# A helical minibinder against formamidopyrimidine-DNA glycosylase

Target, the *Shouchella clausii* glycosylase (possibly one domain of it): PELPEVETVRRTLLQLVKNKTIADVDVGWPKMIKEPDDVERFIQLLKGQTIEDIGRRGKFLLFVLNDYVLVSHLRMEGRYGLYQPTDEKTKHTHVVFSFTDGSELRYADVRKFGTMHLFAKGAEHVAMPLAQLGVEPFSEQFTVELLEQAYAKTTRAIKTALLDQKTVVGLGNIYVDEALFHAGIHPERTASSLSKEEYHNLHKEIKRTLKEAIEAGGSSIKSYVNGQGEIGMFQQQLHVYGRKQQPCHHCDTAIEKTVVGGRGTHYCPNCQPRP

Starting binder, 77 residues: RKKLNAGHPRIRRKFKAAIEEYGKTGDEEALLDSIEAIIDLIRDNGDEYSEYASDAEELSADLSDLFYELLDEWEAQ

The target site is largely loops, where the basic Lys34, Arg75, Arg111 and Lys112 mingle with Trp29, Met76 and Phe113; Lys31 and Lys257 add further positive charge. The binder meets it with helices 2 and 4. All structures and binding changes here are computed predictions, not observations.

Substitutions are always in the binder. Each mutant is built on and compared with the reference, the best design so far.

## The helices flanking target Phe113

The first mutant combines Glu36→Arg, Glu57→Lys, Tyr68→Glu and Glu75→Asp. On the target, Glu36 pairs with Arg75 and lies against Met76 and Phe113, Glu57 touches Val110, Tyr68 nestles among Trp29, Lys31, Lys112 and Phe113, and Glu75 grazes Lys31. The modelled interaction gets much weaker, and the binder cannot be placed reliably. Adding positive charge to a basic site and removing a well-packed ring are both plausible causes.

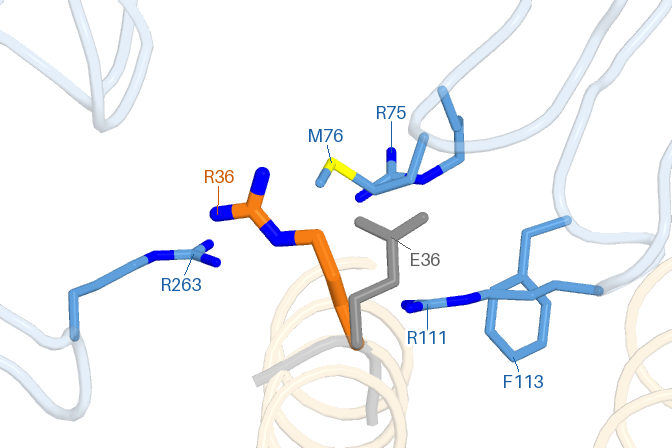
Glu36→Arg, overlaid on the reference pose near target Arg75, Met76 and Phe113, with the old side chain gray, the new orange and target residues blue. Here and below, any dashes link polar atoms that lie close in one sampled model; only those that persist from model to model count as bonds in the text.

Next come Ala61→Thr and Ser64→Ile. Ala61 only brushes target His92 and Val110, whereas Ser64 hydrogen-bonds to the backbone of target Arg111. The pair is predicted to destabilize the complex. Thr61 finds no lasting partner. Ile64 packs against target Arg111 and Phe113 but has no hydroxyl for that bond, and binder Asp65 and Tyr68 lose contacts with target Lys112, suggesting that the bulkier residue displaces helix 4.

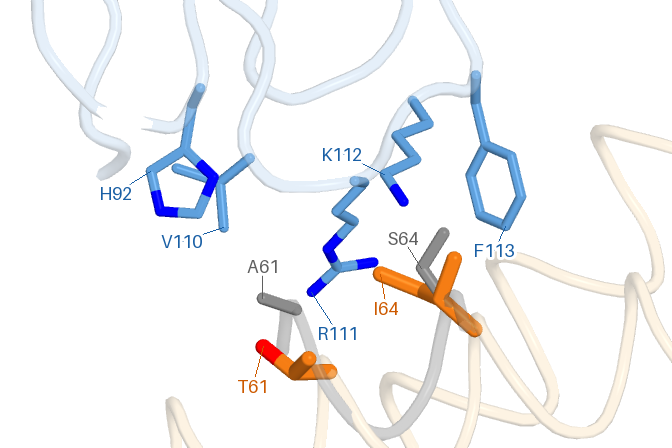
Ser64→Ile and Ala61→Thr beside target His92 and Val110 through Phe113.

Glu29→Trp, Leu32→Gln, Phe67→Ile and Tyr68→Met remove a salt bridge to target Arg75 and three side chains that surround target Phe113. The predicted effect is strongly negative. The new tryptophan reaches target Phe60, His73 and Arg75, and the other three still touch Phe113, but Met68 loses target Lys31 and the tyrosine's hydrogen bond to the Lys112 backbone. Flexible or smaller side chains probably enclose Phe113 less well, and the lost charge may add to the cost.

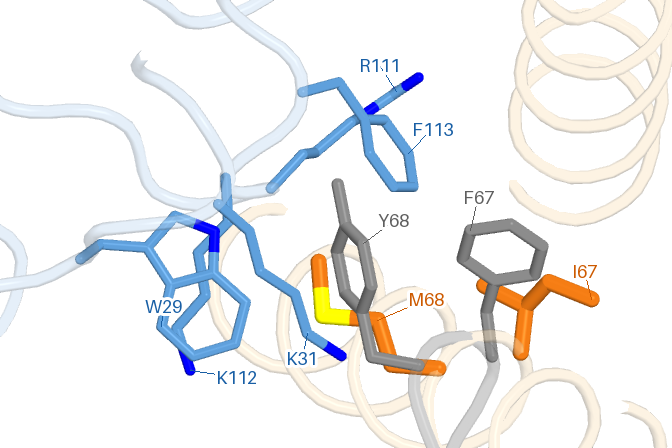
Tyr68→Met and Phe67→Ile near target Trp29, Lys31, Lys112 and Phe113.

Glu28→Gln and Glu36→Tyr neutralize the partners of target Lys34 and Arg75, respectively. This is expected to hurt considerably. Gln28 holds no steady contact, and although Tyr36 lies against target Arg75, Met76, Arg111 and Phe113, neighbouring binder Asp33 also lets go of Arg75. Packing apparently cannot replace charge pairing here.

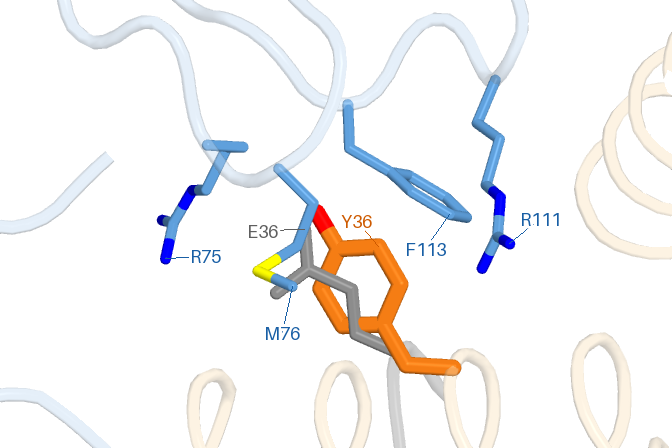
Glu36→Tyr among target Arg75, Met76, Arg111 and Phe113.

With Asp33→Tyr and Ser64→Arg, one substitution replaces another partner of target Arg75, and the other the serine bonded to the target Arg111 backbone. Predicted binding weakens sharply, leaving no trustworthy pose. A long cation beside Arg111 could bring both crowding and repulsion, though the missing acid may matter as much.

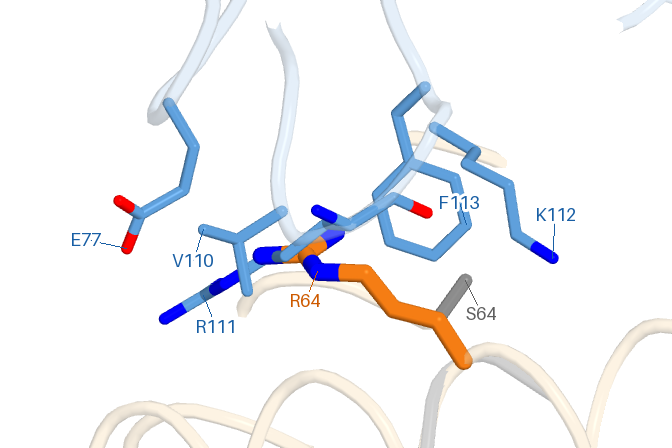
Ser64→Arg, overlaid on the reference pose near target Glu77, Arg111 and Phe113.

## Binder positions 32 and 68 and their neighbours

The next mutant carries Leu32→Met, Ala37→Ile, Asp44→Ala and Tyr68→Val. On the target, Leu32 rests on Arg75 and Phe113, Ala37 skims Gly262 and Arg263, Asp44 pairs with Lys257, and Tyr68 spans Trp29 to Phe113. The complex is predicted to be far less stable. Ile37 gains packing on Gly262 and Arg263, but Met32 leaves Arg75, Ala44 loses the salt bridge, and Val68 reaches only Trp29. Valine seems too short to fill the ring's place.

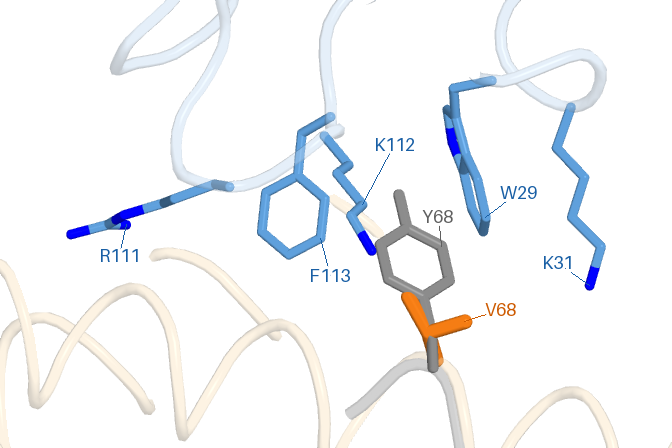
Tyr68→Val facing target Trp29, Lys31, Lys112 and Phe113.

Leu32→Tyr and Tyr68→Phe again alter the leucine on target Arg75 and Phe113 and the tyrosine bonded to the target Lys112 backbone. The modelled interaction gets stronger, and this becomes the reference. Tyr32 keeps the leucine's packing and adds a hydrogen bond to target Lys34. Phe68 retains the tyrosine's packing partners, so that hydroxyl looks dispensable. Binder Glu36 and Glu75 also gain salt bridges to target Arg111 and Lys31, respectively. The credit cannot be divided between the two substitutions.

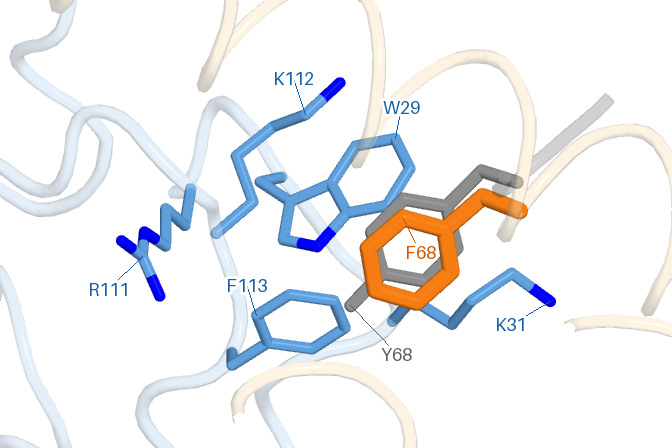
Tyr68→Phe among target Trp29, Lys31, Lys112 and Phe113.

Glu28→Lys, Tyr32→Arg, Ile39→Glu and Phe68→Met follow. Glu28 and Tyr32 both engage target Lys34, Ile39 lies on target Arg111 and Phe113, and Phe68 also borders Phe113. The predicted effect is severely negative, with no dependable docking. Likely reasons are cations facing Lys34, a carboxylate in a hydrophobic position and the loss of aromatic packing.

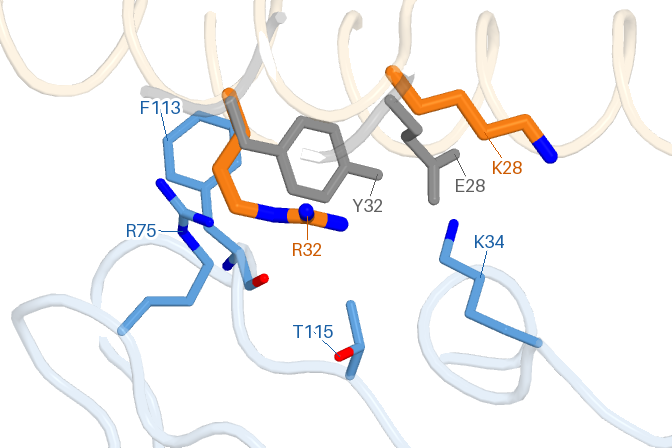
Tyr32→Arg and Glu28→Lys, overlaid on the reference pose near target Lys34, Arg75 and Phe113.

## Around target Arg111

Ile35→Ala, Glu36→Asp and Ile39→Val shorten three side chains touching target Phe113, with Glu36 also bridging target Arg75 and Arg111; Ser60→Asp changes a residue just within reach of target Val110 and Arg111. The set is predicted to stabilize the complex, and all four are carried forward.

Ala35 and Val39 still touch Phe113. Asp36 gives up Arg75 but keeps Arg111 and hydrogen-bonds to the backbone of target Met76. Asp60 adds a salt bridge to Arg111, despite sitting near target Glu77. Binder Glu29 gains a backbone hydrogen bond with Arg75, so the shorter side chains may let helix 2 settle closer, although none is tested alone.

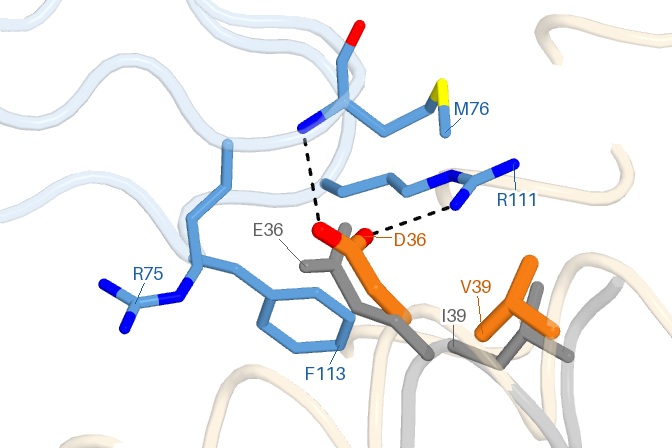
Glu36→Asp and Ile39→Val beside target Arg75, Met76, Arg111 and Phe113.

Asp36→Glu, Ser64→Asp, Asp65→Thr and Phe68→Trp come next. On the target, Asp36 and Ser64 bond to the Met76 and Arg111 backbones, Asp65 pairs with Lys112, and Phe68 sits between Trp29 and Phe113. The modelled interaction becomes far weaker. Glu36 returns to Arg75 and Asp64 pairs with Arg111, but both backbone bonds disappear. Thr65 loses its partner, while Trp68 keeps the same neighbours. Glutamate at 36 served in earlier references, so the larger ring or the other losses probably contribute.

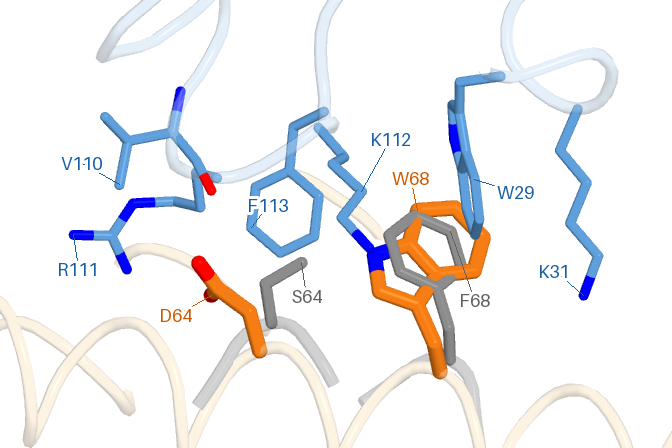
Phe68→Trp and Ser64→Asp near target Trp29, Lys31, Arg111 and Phe113.

## The rim and the outer surface

Leu41→Val trims a residue that grazes target Val259, Gly262 and Gly264, and Arg43→Lys swaps a cation lying near target Arg111. Predicted binding is essentially unchanged, so the reference stays. Val41 remains marginal and Lys43 keeps the like-charge encounter. Small gains elsewhere, including a hydrogen bond from binder Glu57 to target His92, seem to count for little.

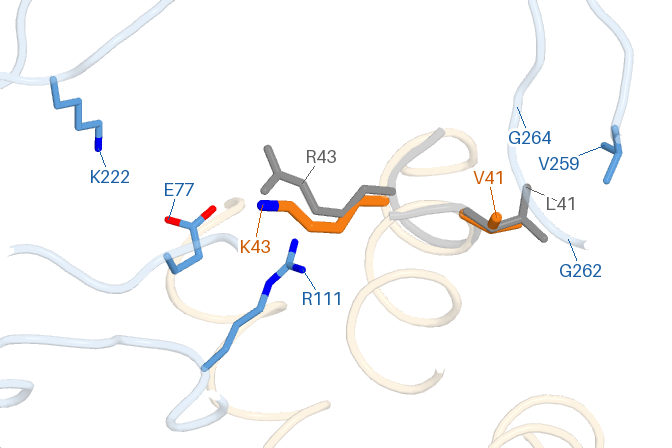
Leu41→Val and Arg43→Lys with target Glu77, Arg111, Val259 and Gly262.

Gly7→Ala, in a loop, and Glu20→Ala, in helix 1, change residues with no persistent target contact. The predicted effect is neutral, and neither is kept. Both alanines likewise stay clear of the target, which probably explains the indifference.

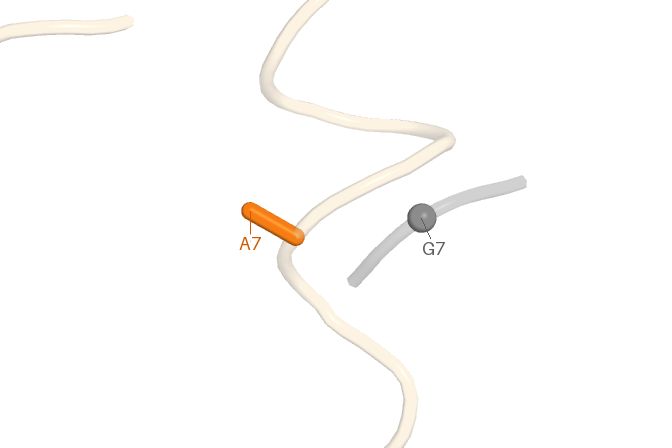
Gly7→Ala, with no target residue close enough to show.

## The acidic contacts across the site

Glu29→Asp, Leu41→Arg, Asp60→Tyr and Phe67→Ala are tried together. On the target, Glu29 binds Arg75 and packs against Phe60 and Pro129, Leu41 skirts Val259, Asp60 pairs with Arg111, and Phe67 touches Phe113. The combination is expected to hurt. Asp29 keeps only the salt bridge, Arg41 stays peripheral, Tyr60 trades charge pairing for packing, and Ala67 loses contact. Binder Asp36 also loses its bond to target Met76, suggesting a looser fit overall.

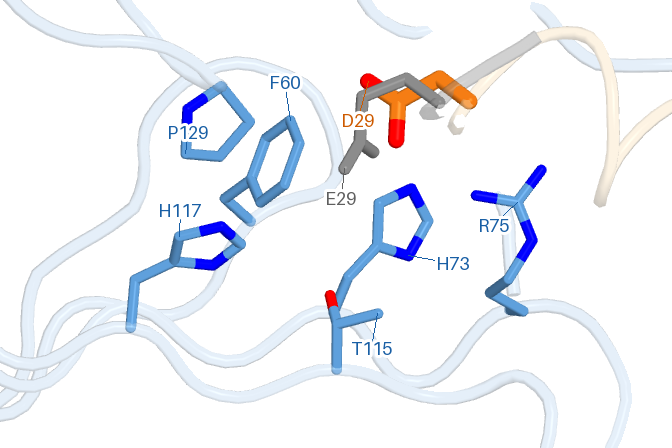
Glu29→Asp near target Phe60, Arg75 and Pro129.

Glu29→Asp returns alongside Asp27→Glu, Asp44→Asn and Asp60→Lys. Glu29 engages target Arg75, Phe60 and Pro129, Asp27 scarcely reaches target Lys166, and Asp44 and Asp60 pair with target Lys257 and Arg111. The complex is predicted to be greatly destabilized. Glu27 gains a salt bridge to Lys166 and Lys60 one to target Glu77, but Lys60 now confronts Arg111. Asn44 drifts from Lys257, Asp29 again loses its packing, and binder Asp36 releases the Met76 backbone. The new ion pairs apparently cannot cover these losses.

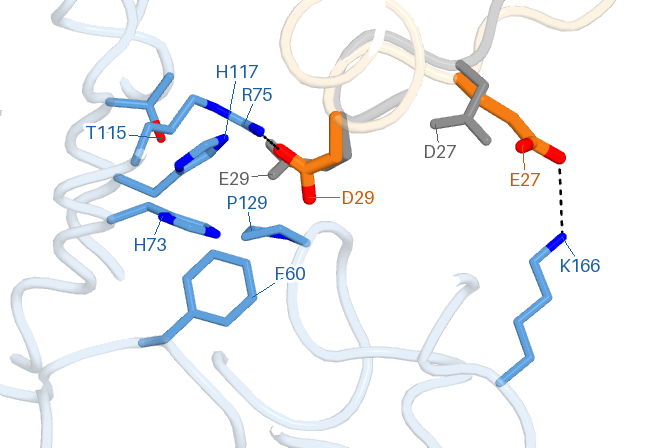
Glu29→Asp and Asp27→Glu with target Phe60, Arg75, Pro129 and Lys166.

Asp40→Asn neutralizes a partner of target Arg111, and Ala61→Glu extends a residue at the edge of target His92 and Val110. The modelled interaction is about as strong as before, and the reference stands. Asn40 still hydrogen-bonds to Arg111, while Glu61 pairs with target Lys91 and hydrogen-bonds to His92. A loss and a gain may cancel, or both may be minor.

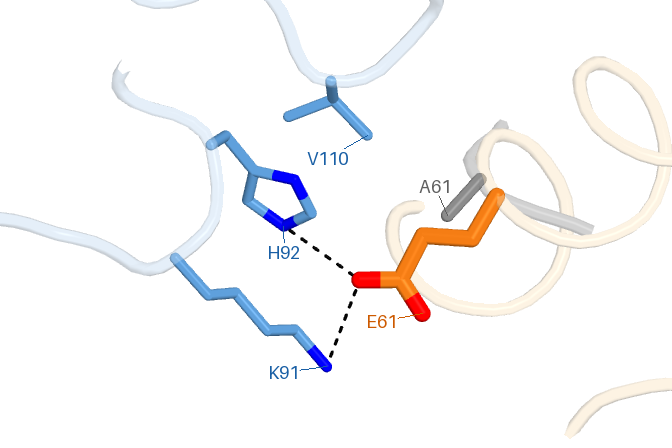
Ala61→Glu beside target Lys91, His92 and Val110.

## The interface as a whole

The best design carries Leu32→Tyr, Ile35→Ala, Glu36→Asp, Ile39→Val, Ser60→Asp and Tyr68→Phe. It is predicted to bind better than the start, with a confidently modelled interface.

Its sequence: RKKLNAGHPRIRRKFKAAIEEYGKTGDEEALYDSADAIVDLIRDNGDEYSEYASDAEELDADLSDLFFELLDEWEAQ

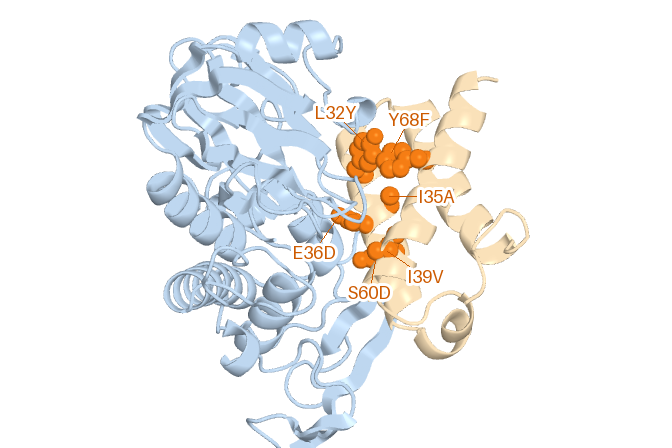
The final complex, with the target pale blue, the binder pale orange and side chains that differ from the start as orange spheres.

The predictions favor a snug collar around target Phe113: aromatic binder residues Tyr32, Phe67 and Phe68, with compact Ala35 and Val39. Short polar side chains suit the target backbone, with Asp36 bonding to Met76 and Ser64 to Arg111.

Around that core they favor acids: binder Glu28 for target Lys34, Glu29 and Asp33 for Arg75, Asp36 and Asp60 for Arg111, Asp65 for Lys112, Asp44 for Lys257, and Asp72 and Glu75 for Lys31. Binder position 40 tolerates asparagine, at least alongside Glu61.

They argue against new cations facing the target's basic residues, bulky residues at binder positions 36 and 64, and non-aromatic ones at 67 and 68. Because every mutant carries several substitutions, these preferences are inferred from combinations, not established one position at a time.